Interviewer: A tryptophan stands out in this site, on a helix beside a loop containing proline and glycine. The target is a HicB family antitoxin, part of a toxin-antitoxin system from the Terrabacteria group, and the design is a 66-residue minibinder.

Target sequence: MTEKNLDYYLTLPYPIRVYPEPDGSGYTAEVVDLPGCITCADTMPELWDMIEDAKHGWLELALADGNSIPEPSSPSVNEELSGKLTVRVPRSLHRKLIEQAQREGVSLNQFINASLAETIGLKRAA

Starting binder: SRQRFERLYRAFRGALEYYAPDHATGDQALKFLVALSRRRIPDPDQRAEMIALLEQRAAELKALYQ

Here is the predicted structure of the unmutated complex.
Amino acid sequence: MTEKNLDYYLTLPYPIRVYPEPDGSGYTAEVVDLPGCITCADTMPELWDMIEDAKHGWLELALADGNSIPEPSSPSVNEELSGKLTVRVPRSLHRKLIEQAQREGVSLNQFINASLAETIGLKRAA
Amino acid sequence: SRQRFERLYRAFRGALEYYAPDHATGDQALKFLVALSRRRIPDPDQRAEMIALLEQRAAELKALYQ
Repeated sequence: MTEKNLDYYLTLPYPIRVYPEPDGSGYTAEVVDLPGCITCADTMPELWDMIEDAKHGWLELALADGNSIPEPSSPSVNEELSGKLTVRVPRSLHRKLIEQAQREGVSLNQFINASLAETIGLKRAA
Repeated sequence: SRQRFERLYRAFRGALEYYAPDHATGDQALKFLVALSRRRIPDPDQRAEMIALLEQRAAELKALYQ
């Protein structure tokens, strides 16, 4: 048996990231490598049950559809410095970034990366 | 219950926004969030509202990252 089935993926160590709500009203959890595998609950035991159920459902759906399933990344120095970051920006700034990327004929990601590299280079040069 | 709906929507919207720059990953996130909404939102009117909001937001994000 060489095929990867549901039981195979359920044994893999997918990291779970937990975000407490600032007002103490509950928690949000996500499975890091599974896009959209997120839920919320009022208590940690409830959250654990719900995120495990969400992971199970995510994997079942992906297998049923024949989609590729990402496996958890190994922890490493490269993973800690993955190049992946999340930033919330004001709507007006978001619009300007998109418009400027379009004017320069590059993707939004390319424009942001070039802009950050320029800023870091100026600070290092000082 | 409306407060719980809005908390859930904010979490789901955040996931859509995070994965939107890559179309394939964004589509996968949307598909699962729709399935999770059907599974976990018992009120049929709230369930339909959540799915419509997610599909609308995903379409906006997809247009944004063309």

How are the variants compared?

Designer: Each is set against the template, meaning the best design so far. The structures, and every verdict on whether a substitution helps, hurts or leaves binding alone, come from computation rather than measurement.

Interviewer: In the binder's second helix, Leu33 rests against target Gly36. What does Leu33His do?

Designer: It is predicted to weaken binding. No reliable pose emerges, so the new contacts are unknown, though a polar ring may be a poor replacement for leucine's nonpolar surface.

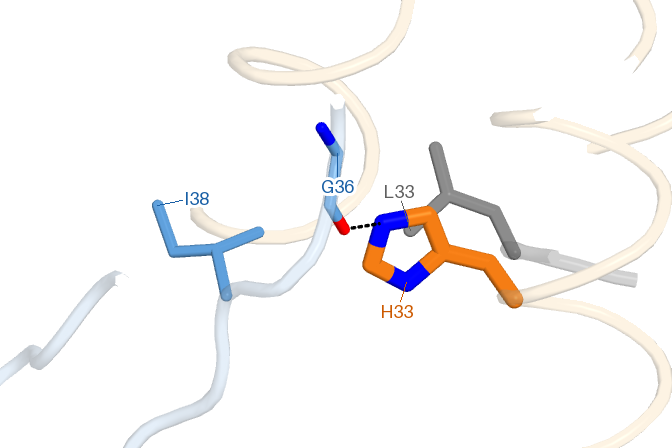
Leu33His near target Gly36 and Ile38, with the old side chain gray, the new one orange and target residues blue. Dashes in these pictures mark polar contacts in a single prediction; the text goes by what most predictions agree on, which may be fewer bonds.

Interviewer: Binder Ala29, a turn earlier, lies against target Pro35. What about Ala29Phe?

Designer: That variant is predicted to bind worse, and it cannot be placed with confidence either. Phenylalanine may be too bulky for the space beside the loop.

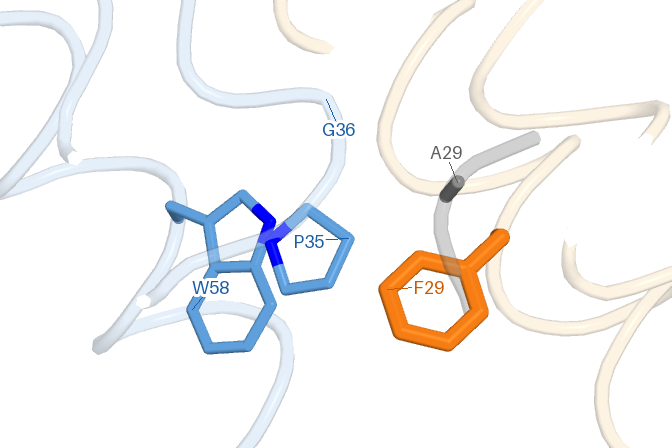
Ala29Phe with target Pro35, Gly36 and Trp58.

Interviewer: Tyr18, in the binder's first helix, has no consistent contact with the target. How does Tyr18Gln fare?

Designer: It is predicted to boost binding, and this variant becomes the template. Glutamine only grazes target Glu30, so the contacts do little to explain the gain.

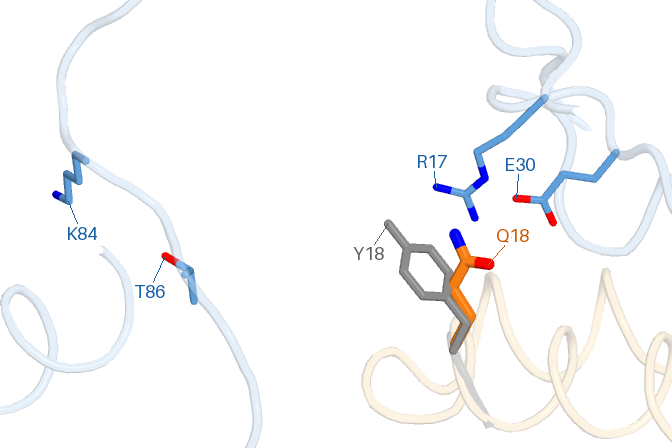
Tyr18Gln with target Arg17, Glu30, Lys84 and Thr86.

Interviewer: Back at binder Ala29, next to target Pro35, what happens with Ala29Asn?

Designer: The substitution is predicted to be tolerated, without benefit, so alanine stays. Asparagine brushes target Pro35 and Gly36. Elsewhere, gains and losses may cancel: binder Arg40 gains a salt bridge to target Asp49, for instance, while binder Gln28 leaves target Trp58.

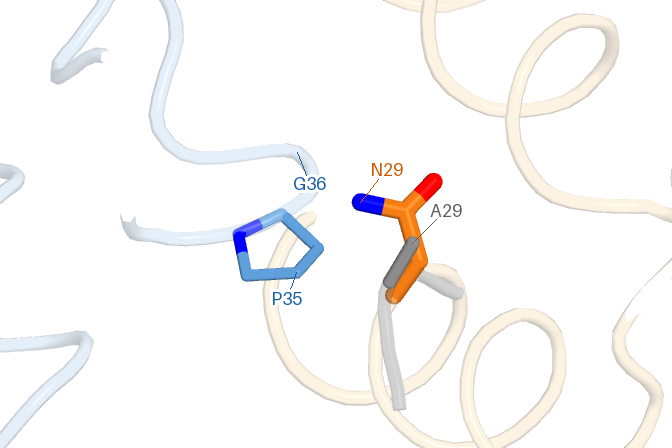
Ala29Asn beside target Pro35 and Gly36.

Interviewer: In the template's second helix, Arg40 leans on target Met50. And Arg40Trp?

Designer: It is predicted to diminish binding, even though tryptophan contacts target Thr39, Met50 and Ala54 and hydrogen-bonds to Asp53. Losing a positive charge near the target's acidic Asp49 and Asp53 probably costs more than the packing repays.

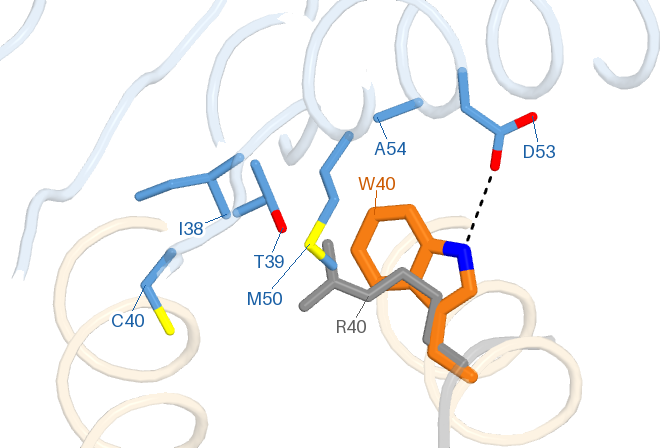
Arg40Trp among target Thr39, Met50, Asp53 and Ala54.

Interviewer: Leu36, on the same binder helix, only skims target Ile38 and Ala54. What comes of Leu36His?

Designer: This is predicted to strengthen binding, and it joins Gln18 in the template. Histidine hydrogen-bonds to target Thr39 and sits against both Thr39 and Ala54. Binder Leu8 also gains contact with target Ile38 and Thr39, although some packing elsewhere is lost. The ring seems to suit a spot offering both a surface and a polar partner.

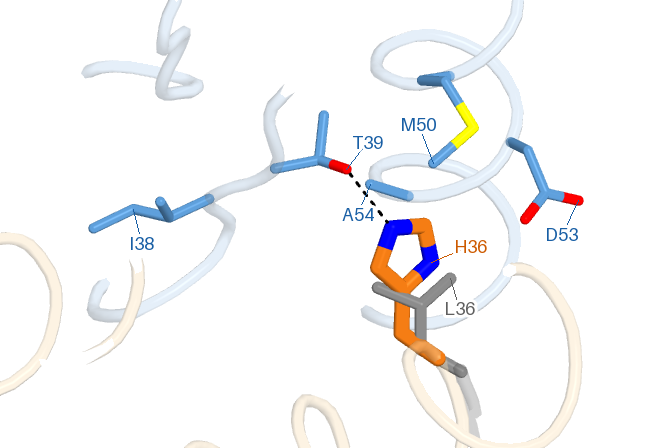
Leu36His with target Ile38, Thr39 and Ala54.

Interviewer: With binder His36 engaging target Thr39 and Ala54, how does His36Thr compare?

Designer: It is predicted to be damaging. Threonine holds no lasting contact, the binder shifts, and its Leu8 loses target Ile38 and Thr39. Threonine can form hydrogen bonds, but is probably too short to make this one.

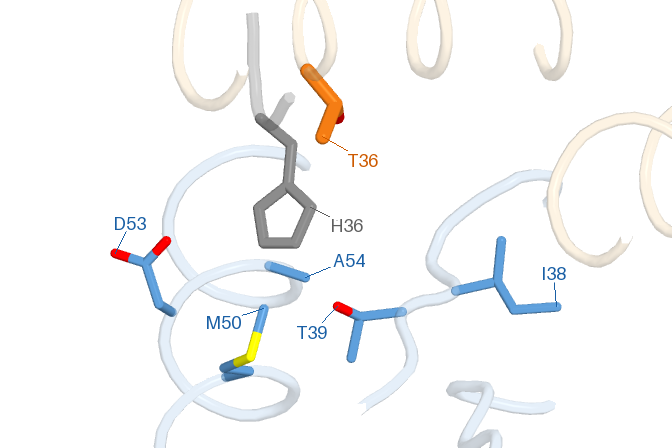
His36Thr with target Ile38, Thr39 and Ala54.

Interviewer: Ala24, early in the binder's second helix, lightly touches target Asn67. What does Ala24Tyr bring?

Designer: Binding is predicted to stay about the same, so the template stands. Tyrosine lies against target Asn67 and hydrogen-bonds to Ser68, including its backbone. Binder Leu8, Phe12 and Gln28 each lose some packing, which may offset those additions.

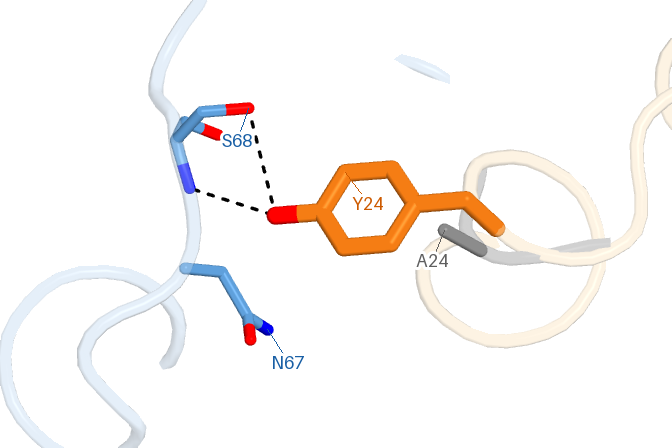
Ala24Tyr near target Asn67 and Ser68, with the old binder overlaid on the new pose.

Interviewer: What if His36Val replaces the binder histidine that meets target Thr39 and Ala54?

Designer: The variant is predicted to bind far worse. Valine finds no stable partner, the pose moves, and binder Leu8 again leaves target Ile38 and Thr39. A short side chain with no polar group presumably supplies neither the reach nor the hydrogen bond.

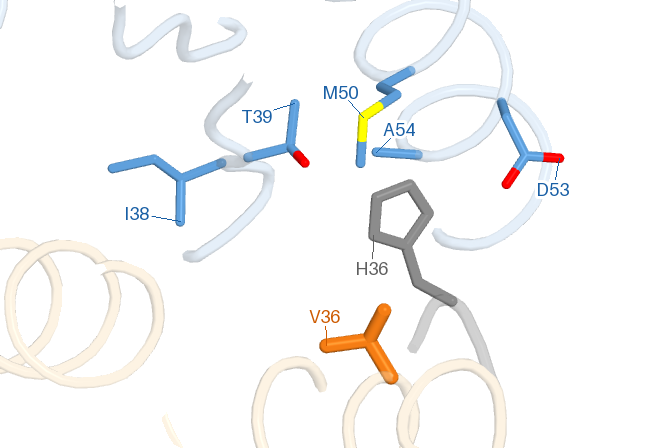
His36Val with target Ile38, Thr39 and Ala54.

Interviewer: Phe12, in the binder's first helix, covers target Gly36. How about Phe12Leu?

Designer: That is predicted to weaken binding. Leucine makes only glancing contact with target Gly36 and Ile38, and binder Phe32 also loses Gly36. Glycine leaves the backbone exposed, and a broad aromatic ring likely covers it better.

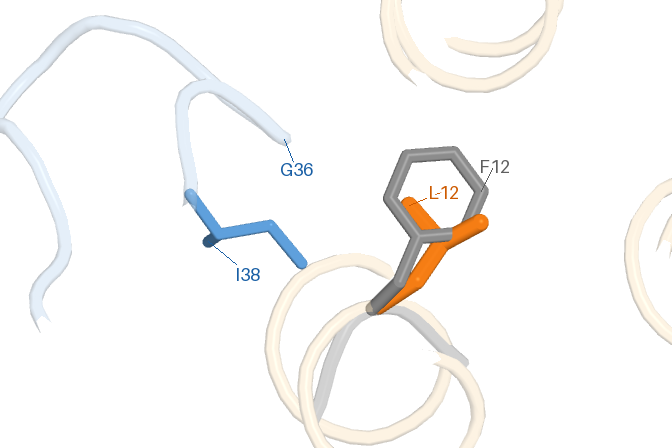
Phe12Leu beside target Gly36 and Ile38.

Interviewer: And His36Ile, again at the binder position facing target Thr39 and Ala54?

Designer: It is predicted to diminish binding. Isoleucine makes no persistent contact, and the binder repositions. Since leucine also trails histidine, nonpolar bulk appears insufficient here.

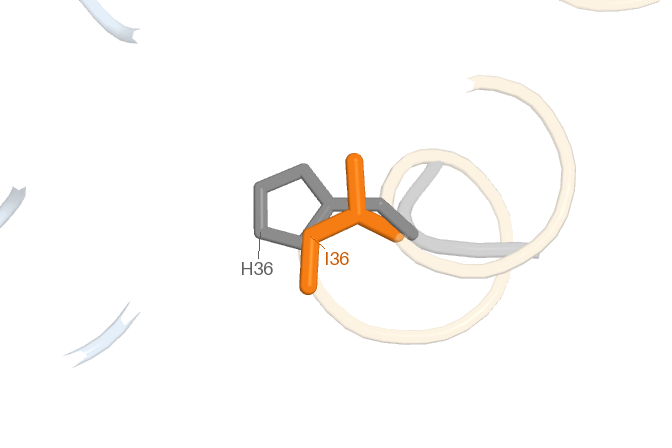
His36Ile, with the old binder overlaid on the new pose and no target residue near enough to draw.

Interviewer: Binder Ala29 now only grazes target Pro35, Gly36 and Trp58. What does Ala29Val do?

Designer: It is predicted to boost binding greatly, and Val29 enters the template alongside Gln18 and His36. Valine settles against target Pro35 and Gly36, although binder Leu8, Phe12 and Gln28 give up some contacts. Size and polarity plausibly explain it: alanine underfills the space and valine fits, while on earlier templates phenylalanine seems too large and polar asparagine adds nothing.

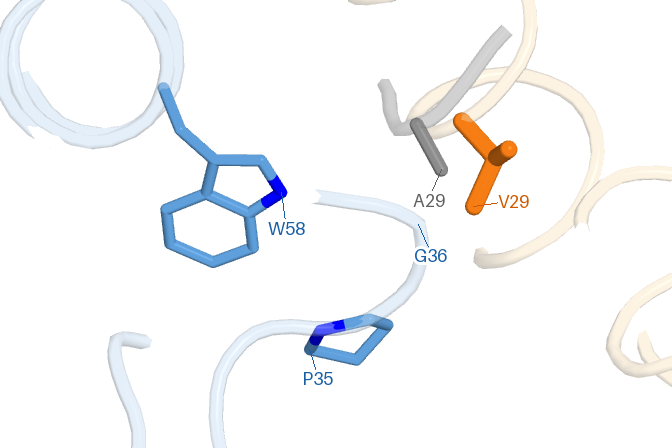
Ala29Val with target Pro35, Gly36 and Trp58.

Interviewer: Gln3, near the start of the binder's first helix, brushes target Asp23 and Ser25. What about Gln3His?

Designer: It is predicted to be neutral and is not kept. Histidine has no regular partner, and binder Pro21 picks up target Arg88. The glutamine's faint contacts probably contribute little.

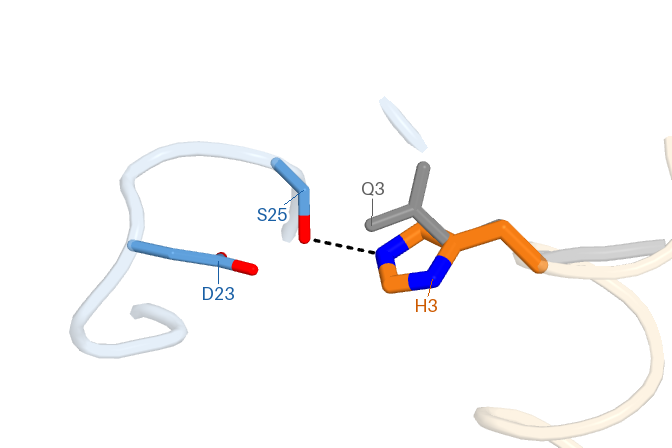
Gln3His near target Asp23 and Ser25, with the old binder overlaid on the new pose.

Interviewer: Val34, in the binder's second helix, makes no sustained target contact. And Val34Ile?

Designer: Binding is predicted to be essentially unchanged, so valine remains. Isoleucine does not engage the target either, so its extra carbon apparently has nothing to rest on there.

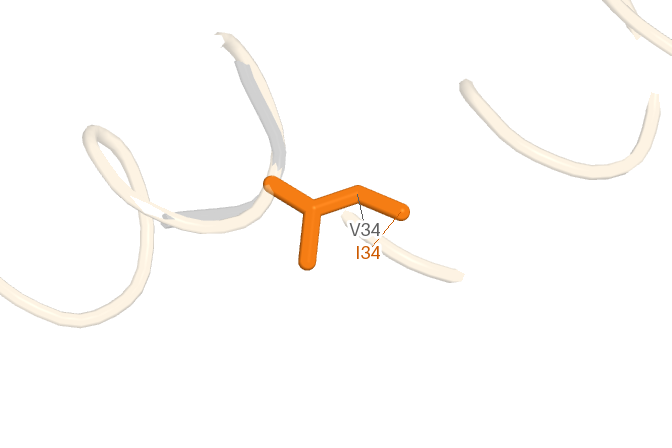
Val34Ile, with no target residue close enough to show.

Interviewer: Ala11, in the binder's first helix, sits against target Ile38. How does Ala11Met fare?

Designer: This variant is predicted to bind worse. Methionine keeps target Ile38 and reaches Thr28, so the contacts offer no clear explanation. Confining a long, flexible chain where alanine fits may carry a cost.

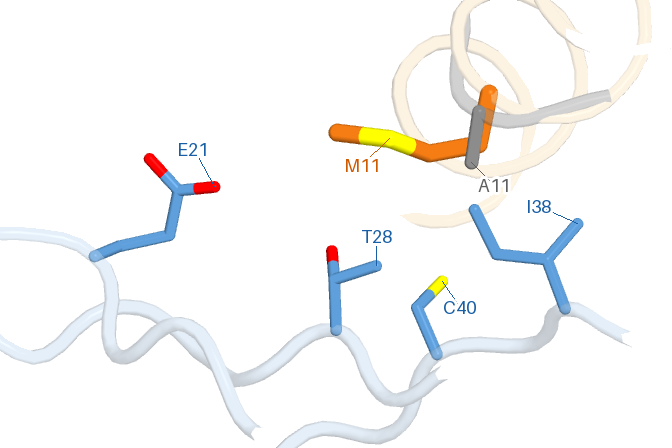
Ala11Met with target Glu21, Thr28, Ile38 and Cys40.

Interviewer: A turn away, binder Leu8 contacts target Thr39 and Cys40. What follows from Leu8Met?

Designer: It is predicted to be tolerated, with no gain, and the template keeps leucine. Methionine retains only target Cys40, which suggests that either nonpolar chain covers this strand adequately.

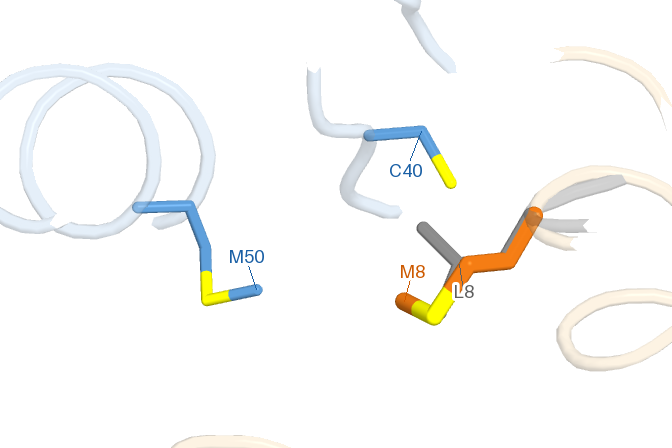
Leu8Met near target Cys40 and Met50, with the old binder overlaid on the new pose.

Interviewer: Its neighbor, binder Arg7, lies along target Glu21 and Cys40, hydrogen-bonds to Ser25 and forms a salt bridge with Asp42. What about Arg7Ile?

Designer: It is predicted to leave binding much as it is, and is not carried forward. Isoleucine keeps the packing but loses the polar links, while binder Arg4 gains a hydrogen bond to the backbone of target Cys40. That may compensate, or competition from water may make those links worth little.

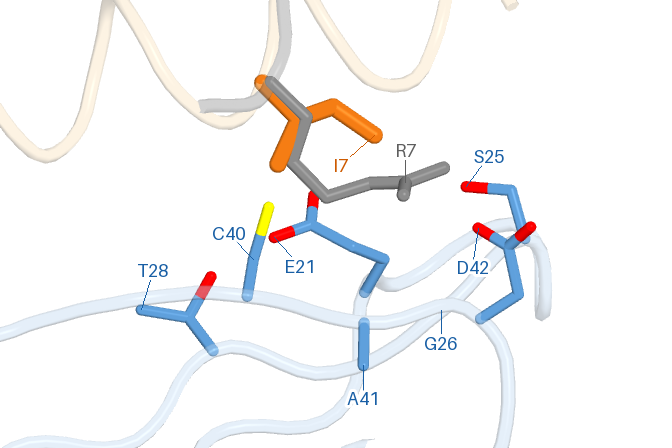
Arg7Ile among target Glu21, Ser25, Cys40 and Asp42.

Interviewer: Arg39, in the binder's second helix, rests against target Asp53 and forms a salt bridge with it. What does Arg39Lys do?

Designer: The variant is predicted to bind about equally well, so arginine stays. Lysine preserves both interactions, suggesting that either positive side chain serves.

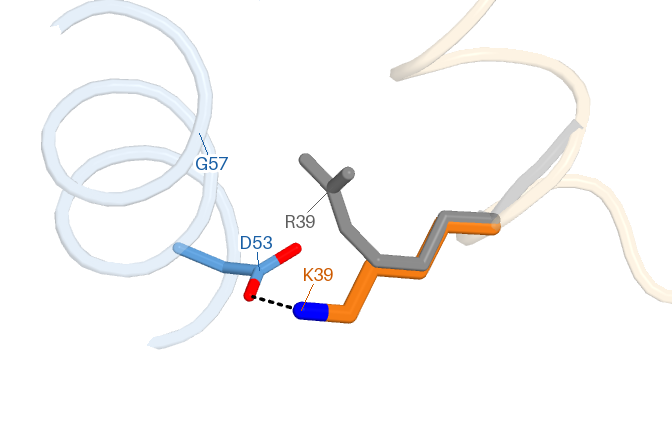
Arg39Lys with target Asp53 and Gly57.

Interviewer: Which design comes out best overall?

Designer: The one carrying Tyr18Gln, Ala29Val and Leu36His. It is predicted to bind far better than the start, with a confidently modelled interface.

Final binder: SRQRFERLYRAFRGALEQYAPDHATGDQVLKFLVAHSRRRIPDPDQRAEMIALLEQRAAELKALYQ

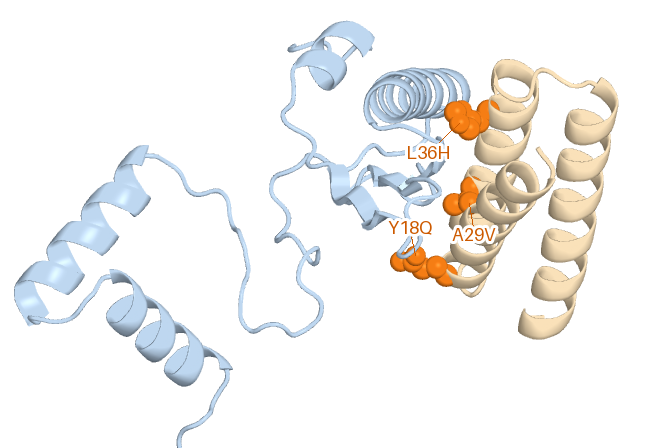
The whole final complex, with the target pale blue, the binder pale orange and side chains that differ from the start as orange spheres.

Interviewer: What does this target want from a binder?

Designer: The predictions favor a closely fitted, mostly nonpolar center. Compact Val29 meets target Pro35 and Gly36, while His36 combines packing with a hydrogen bond to target Thr39. Binder Phe32, never varied, spans the target's loop and helix, including Trp58. On the binder's first helix, they favor aromatic Phe12 and small Ala11 against target Ile38, leucine or methionine at position 8, and glutamine over tyrosine at 18, for unclear reasons.

Around that center, positive binder residues meet target acids in the model: Arg4 with Asp42 and Glu46, Lys31 with Asp65, arginine or lysine at 39 with Asp53, and Arg40 with Asp49 and Asp53. Not every salt bridge appears necessary, as Arg7Ile shows.

On the binder, the predictions argue against phenylalanine at 29, methionine at 11, leucine at 12, histidine at 33, tryptophan at 40, and the beta-branched threonine, valine and isoleucine at 36. A side chain that touches more of the target is not necessarily predicted to bind better, so its size and chemistry should match the spot.